# Fitting a nanobody to a Bacillaceae DUF2325 protein

How can a binder satisfy polar side chains, exposed backbone and nonpolar patches that lie side by side? That is the chemical problem at this site on a DUF2325 domain-containing protein from Bacillaceae, where a helix runs through a short loop into a strand. Every structure and binding effect here comes from computation, not experiment.

Target sequence: MNNTKKTIAIIGGDNKRTIEKLAKREGVNVLHHDGHVKGGGNRTLYKKYVRKADVVIILQGACCHESMYAMKDLCNVYSKPIDYQEGRGITGAFSKAVTLLSA

Starting nanobody (VHH): EVQLQASGGGLVQPGGSLRLSCAASGITISTYNMSWYRQAPGKQREVVATIQSDGSLYYQDSVEGRFTISRDMAKNTVYLQMNSLKPEDTAVYFCNALRQGKRVYNYWGQGTQVTVSS

Folding the sequences together gives this model.
């Protein structure tokens, strides 16, 4: 039970290779979406991510406002910690995620 | 020191009822989003019900109409009334307190086992 890997959801950015490398290094699962709104909306996928995630990080420089507000709302509904990384920095996002997991 | 002390789990037959309690100390629950989560063996934990600080309620679809989350401010305690229990409700249930502002406060209680079996 306490040995279950933690899951980080990251919204924003397109550097999946770096994200996967850092997730492996930190021993966590990662759910990633680029944060771009497409026809038909992303809310169903975002709901699934928020329900599975232990923490959520938004890359503010790489995520549209619609996605950011949807994730903020869903994290409030599902009682999930959320934080925001300025710009597009993946390393900074993981640092914030680790801090939230320790909270 | 913050503590969330969950209790009220047990073994019950399908169709039965249980009431879980989460007594909080070190925080005032009125300023927190208070949630019950559950985790079945081999599955990720999931939120079951939330009462937000403003009193707004959320229920997972599979429990809506059967479960009721409530709080007693005088006792600083959150409850989950579980009626019409089904085998699929079998899990360890956890109490969570979350408040986000400039800082994040995120506290977890110990789990209480709920087992629904004939």
């Amino acid at each position: 039970m306490n040995n279950t890997k933690k899951t980080i959801a990251i919204i924003g950015g397109d550097n999946k290779r770096t994200i996967e490398k850092l997730a492996k290094r930190e021993g966590v699962n990662v759910l990633h979406h680029d944060g771009h709104v497409k026809g038909g909306g992303n809310r169903t996928l975002y709901k699934k991510y928020v329900r599975k995630a232990d923490v959520v990080i938004i890359l503010q420089g790489a995520c549209c406002h619609e996605s950011m507000y949807a994730m903020k709302d869903l994290c409030n509904v599902y009682s999930k910690p959320i934080d925001y990384q300025e710009g597009r920095g993946i390393t900074g996002a993981f640092s914030k995620a680790v801090t939230l997991l320790s909270a | 020191e913050v503590q969330l002390q969950a209790s009220g789990g047990g073994l019950v037959q399908p169709g039965g009822s249980l009431r879980l309690s989460c007594a909080a100390s070190g925080i005032t629950i009125s300023t927190y989003n208070m949630s019950w989560y559950r985790q079945a063996p081999g599955k990720q934990r999931e939120v079951v019900a939330t009462i937000q600080s403003d009193g707004s309620l959320y229920y997972q679809d599979s429990v809506e109409g059967r479960f009721t989350i409530s709080r007693d401010m005088a006792k600083n305690t959150v409850y989950l009334q579980m009626n019409s229990l089904k085998p699929e409700d079998t899990a360890v249930y956890f109490c969570n307190a979350l408040r986000q502002g400039k800082r994040v406060y995120n506290y977890w209680g110990q789990g209480t086992q709920v087992t629904v079996s004939s």

Numbering is sequential along each chain, not by an antibody scheme. The target's N76, V77 and Y78 end the helix, S79, K80 and P81 form the loop, and I82 lies in the strand. All substitutions are in the binder, and each variant is compared with the parent, the best design so far.

## Q to E at position 52, N to L at position 106

Problem: Does this variant hold the target more tightly?

Solution: Seemingly not; its predicted grip loosens. The parent's Q52, in CDR2, hydrogen-bonds to target N76, while N106 in CDR3 only grazes target P81 and A103. Glutamate trades a hydrogen-bond donor for a charge, which may suit N76 poorly, but the variant has no reliable pose to confirm this.

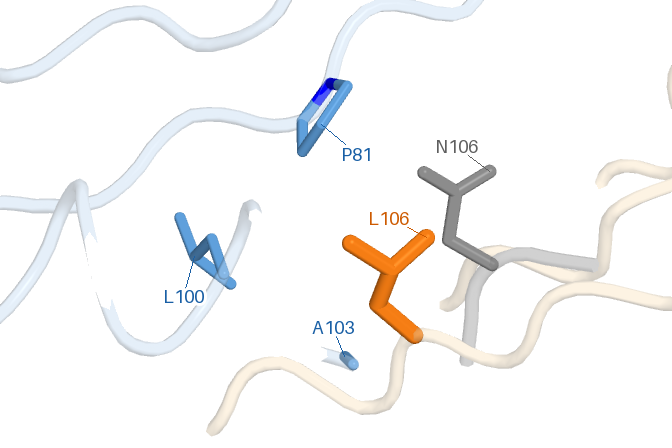
N to L at position 106, with the old side chain gray, the new one orange and target P81, L100 and A103 blue. In every panel, a dashed line is a polar contact in that particular model; some don't hold up in repeat predictions, and the text doesn't count them.

## N to Q at position 33, Y to L at position 58, V to L at position 104

Problem: Is this combination bad news for binding?

Solution: Yes, predicted binding suffers. In CDR1, N33 hydrogen-bonds to target N76, including its backbone. Y58 in CDR2 rests on target V77 and Y78, and V104 in CDR3 on target L100. The substitutions keep each position's polar or hydrophobic character, so shape may matter, though the variant's placement is uncertain.

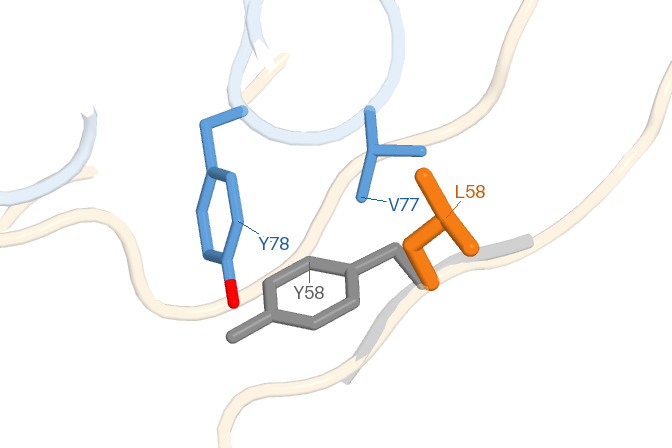
Y to L at position 58, overlaid on the parent's pose beside target V77 and Y78.

## L to S at position 98, V to W at position 104

Problem: What binding outcome is expected relative to the parent?

Solution: Binding is likely impaired. L98 in CDR3 lies across the target's loop from S79 to P81. Serine offers far less nonpolar surface there, and tryptophan could crowd target L100. Without a dependable pose, either remains a suspect.

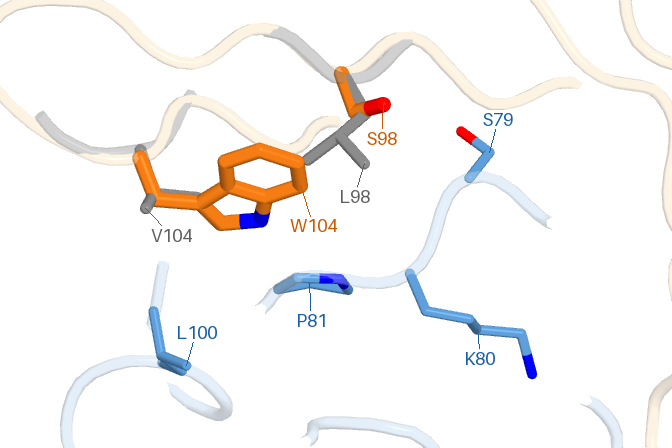
V to W at position 104 and L to S at position 98, overlaid on the parent's pose near target S79, K80, P81 and L100.

## N to S at position 33, S to R at position 35, N to S at position 96

Problem: Is this variant predicted to bind more strongly?

Solution: No, it appears to bind more weakly. S35 in CDR1 hydrogen-bonds to target S79, which N96 in CDR3 only brushes. Arginine may be too long for that spot, and serine at 33 too short to reach target N76. The new contacts are unresolved.

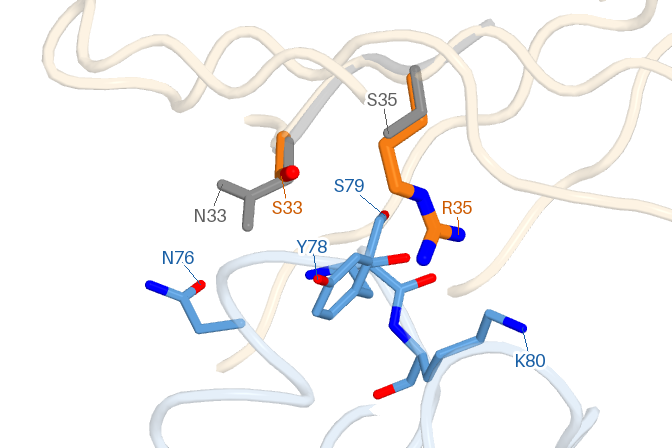
S to R at position 35 and N to S at position 33, overlaid on the parent's pose near target N76 and S79.

## S to Y at position 35, Q to E at position 52, L to D at position 98

Problem: Is this change neutral for binding?

Solution: No, it is predicted to be detrimental, and no convincing pose emerges. Tyrosine puts a large ring where a small hydroxyl meets target S79, and glutamate again alters the partner of target N76. Aspartate could in principle pair with target K80, but gives up leucine's hydrophobic cover.

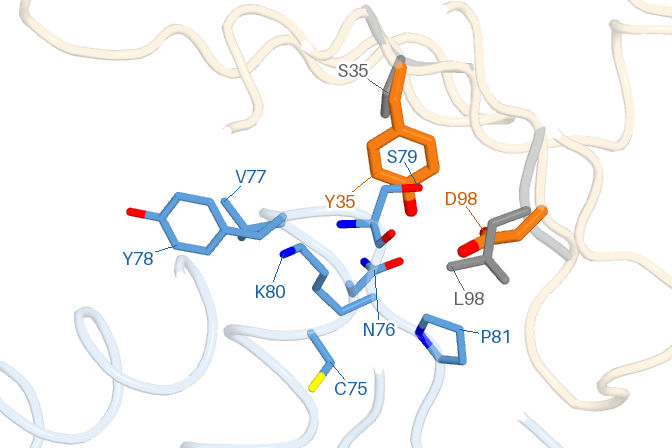
L to D at position 98 and S to Y at position 35, overlaid on the parent's pose along target C75 to P81.

## S to L at position 35, T to V at position 50, Y to E at position 58

Problem: With these substitutions, would the binder hold on more firmly?

Solution: No, less firmly, by prediction. T50 in CDR2 makes only glancing contact with target V77 and S79, and valine is similar in size. Although the pose is uncertain, likelier costs are the missing hydroxyl at 35 and a charge replacing the ring against target V77 and Y78.

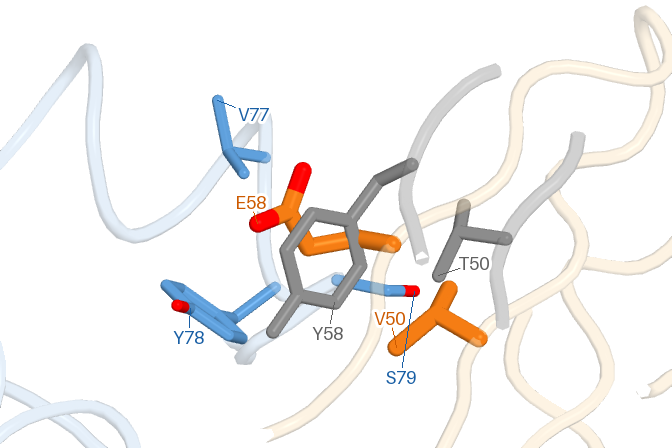
Y to E at position 58 and T to V at position 50, beside target V77, Y78 and S79.

## T to I at position 50, Q to W at position 52, N to H at position 106

Problem: Does this variant grip the target more tightly?

Solution: Seemingly not; its modelled hold weakens, with no trustworthy placement. The parent's T50 and N106 have little contact to lose. Tryptophan, however, replaces the slim amide that bonds to target N76, making it a plausible culprit.

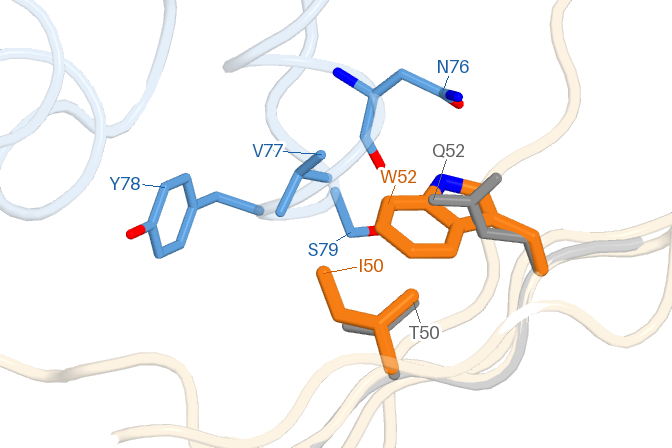
Q to W at position 52 and T to I at position 50, overlaid on the parent's pose near target N76 to S79.

## Y to L at position 58, N to H at position 106

Problem: Is this pair bad news for binding?

Solution: Yes, computed binding falls, and the pose is unsettled. Leucine is hydrophobic but lacks the flat face that tyrosine lays against target V77 and Y78. That probably matters more than changing the lightly engaged N106, though neither substitution is tested alone.

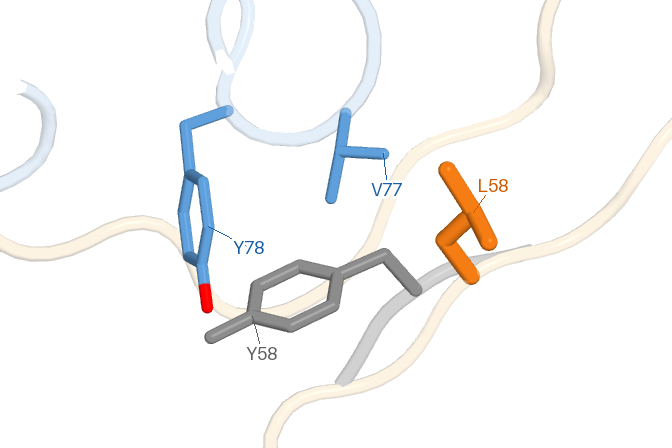
Y to L at position 58, beside target V77 and Y78.

## Q to N at position 100, Y to L at position 105, N to Y at position 106

Problem: How is binding expected to compare with the parent's?

Solution: It is likely much improved, and this variant becomes the parent. In CDR3, Q100 rests on target P81 and hydrogen-bonds to the backbone of I82. The shorter N100 bonds to the backbone of both K80 and I82, and presses against I82. Y106 turns a passing touch into packing on target P81, a pairing that suits aromatic rings and proline. Position 105 makes no lasting contact either way. The better fit at 100 and 106 may explain the gain, but their shares cannot be separated.

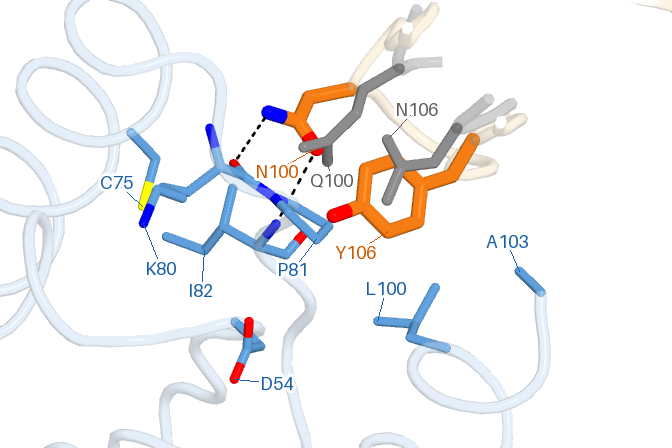
Q to N at position 100 and N to Y at position 106, with target residues including K80, P81 and I82.

## S to L at position 35, N to W at position 100

Problem: Is this variant predicted to bind more strongly?

Solution: No, it appears to bind far more weakly, and cannot be placed reliably. Leucine cannot reproduce the hydrogen bond to target S79, and bulky tryptophan lacks the amide that meets the backbone of target K80 and I82. Added hydrophobic surface seems a poor exchange for these bonds.

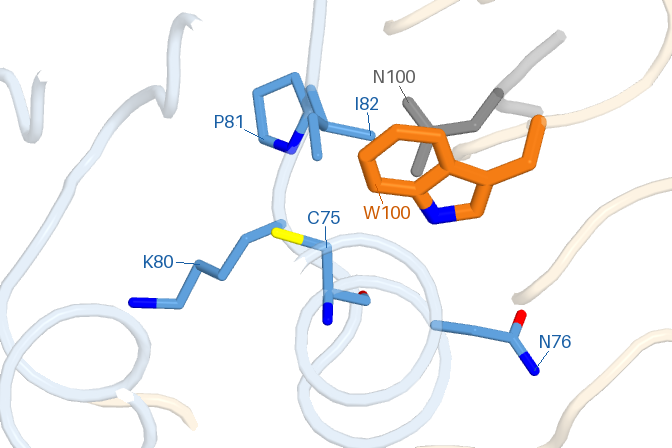
N to W at position 100, overlaid on the parent's pose near target K80, P81 and I82.

## T to I at position 50, R to P at position 103

Problem: Is this pair neutral for binding?

Solution: No, it is predicted to be beneficial, and both substitutions carry into the new parent. Where T50 only skims target S79, the larger I50 nestles against Y78 and S79, plausibly filling a gap. Binder N100 also gains packing on target P81. Position 103 has no persistent contact before or after, though proline might stiffen CDR3. I50 also appears in the weaker variant with W52 and H106, so its companions evidently matter.

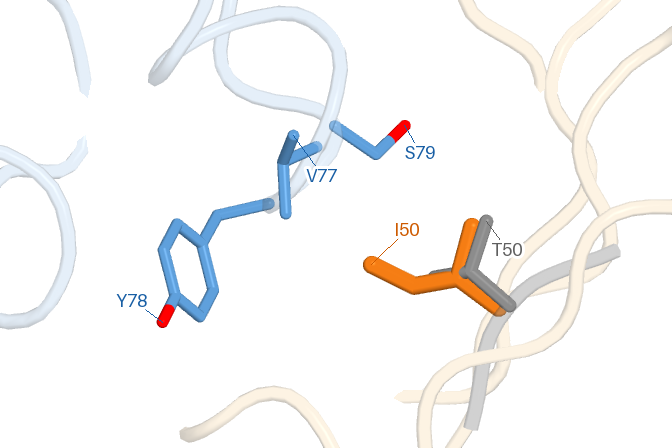
T to I at position 50, beside target V77, Y78 and S79.

## I to L at position 50, L to H at position 98, N to G at position 100

Problem: With these changes, would the binder hold on more firmly?

Solution: No, far less firmly in the prediction, which yields no clear pose. Glycine removes the side chain that engages target K80 to I82, and histidine makes the loop's cover more polar. Leucine at 50 shifts the branching beside target Y78. Any of these could contribute.

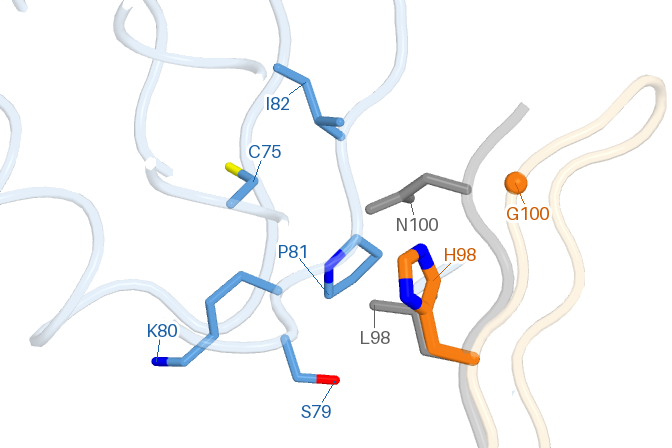
L to H at position 98 and N to G at position 100, overlaid on the parent's pose near target S79 to I82.

## N to Y at position 33, I to R at position 50

Problem: Does this variant hold the target more tightly?

Solution: Seemingly not; its predicted grip loosens sharply. A ring replaces the compact amide bonded to target N76, and a long, charged chain replaces the hydrophobic contact with target Y78 and S79. Crowding is plausible, but the pose is too uncertain to show it.

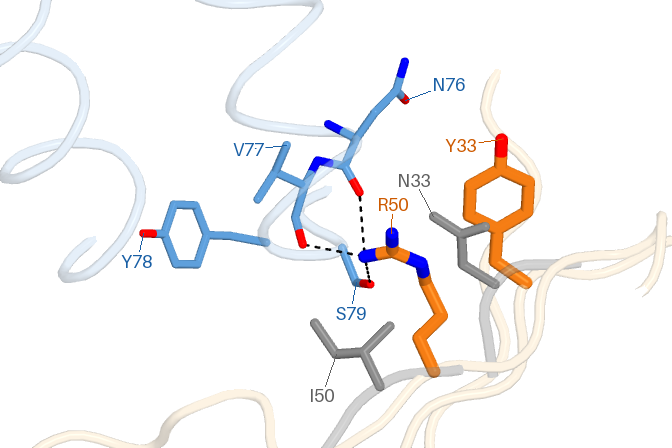
I to R at position 50 and N to Y at position 33, beside target N76 to S79.

## N to H at position 33, Q to H at position 52, L to H at position 98

Problem: Are these histidines bad news for binding?

Solution: Yes, predicted binding suffers heavily, leaving no credible pose. Histidine can hydrogen-bond, but its rigid ring may not match the geometry of the amides around target N76. The hydrophobic L98 over the target's loop is lost too.

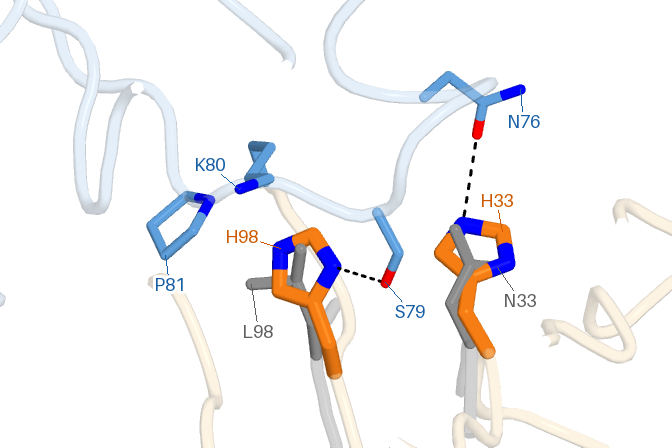
L to H at position 98 and N to H at position 33, beside target N76, S79, K80 and P81.

## Y to M at position 58, L to S at position 98, N to F at position 100

Problem: What is expected for binding relative to the parent?

Solution: It is likely severely impaired. Flexible methionine replaces the ring on target Y78, serine shrinks the cover over the target's loop, and phenylalanine's side chain cannot hydrogen-bond to the target's backbone. With the placement in doubt, blame cannot be divided.

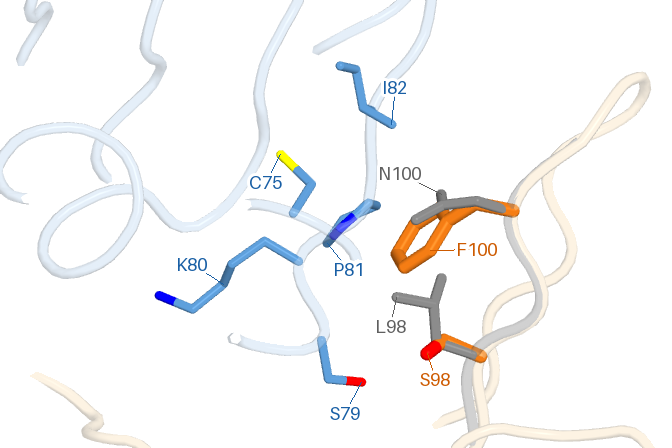
N to F at position 100 and L to S at position 98, overlaid on the parent's pose near target S79 to I82.

## Y to F at position 58, Y to H at position 106

Problem: Is this variant predicted to bind more strongly?

Solution: No, it appears comparable, and the parent stays. F58 still lies against target Y78, and H106 against target P81. The rings thus seem to matter more than the tyrosine hydroxyls. This tolerance of H106, albeit in a different parent, also points toward positions 52 and 58 in the earlier weaker variants containing it.

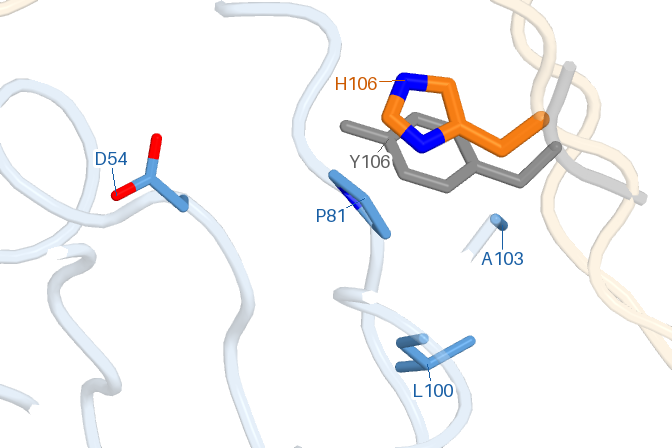
Y to H at position 106, with target D54, P81, L100 and A103.

## S to Y at position 35, Y to S at position 58, L to R at position 98

Problem: Is this combination neutral for binding?

Solution: No, it is predicted to be strongly detrimental. Tyrosine may crowd target S79, serine removes the ring beside target Y78, and arginine brings positive charge toward target K80. These remain inferences, since no firm pose is found.

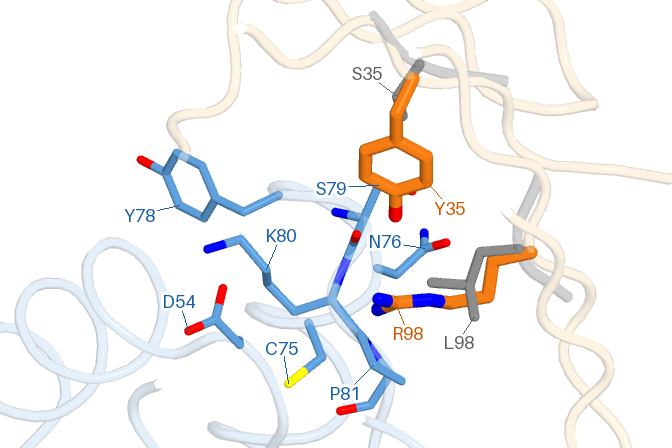
L to R at position 98 and S to Y at position 35, overlaid on the parent's pose near target Y78 to P81.

## What this target wants from a binder

The best design carries I50, N100, P103, L105 and Y106. It is predicted to bind far better than the start, with a moderately confident interface.

Final sequence: EVQLQASGGGLVQPGGSLRLSCAASGITISTYNMSWYRQAPGKQREVVAIIQSDGSLYYQDSVEGRFTISRDMAKNTVYLQMNSLKPEDTAVYFCNALRNGKPVLYYWGQGTQVTVSS

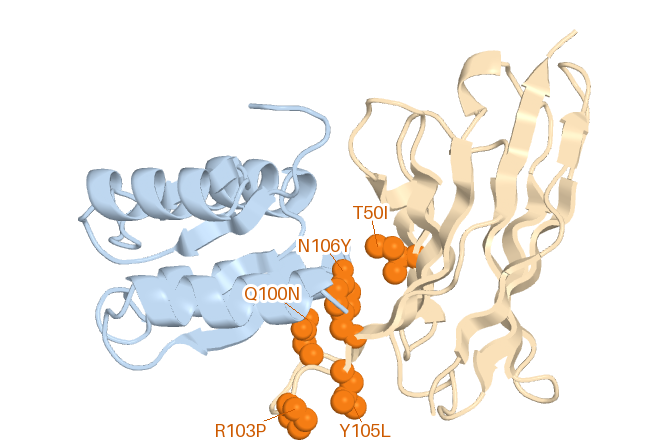
The final complex, with the target pale blue, the binder pale orange and side chains that differ from the start as orange spheres.

The predictions favor compact polar side chains at the hydrogen-bonding sites: binder N33 and Q52 for target N76, S35 for target S79, and N100 for the backbone of target K80 and I82. The binder's framework adds hydrogen bonds from Y37 to the backbone of target S79, and from G42 and Q44 near the target's N-terminus, though these positions are never varied.

Around the polar core, they favor fitted packing: binder I50 against target Y78 and S79, L98 across the loop, V104 against target D83 and L100, and aromatic rings at 58 and 106 for target Y78 and P81.

They disfavor variants with bulk at 33, 35, 52 or 100, polar or charged residues at 98, or no ring at 58. Because substitutions always come in groups, these are patterns across variants, not isolated effects.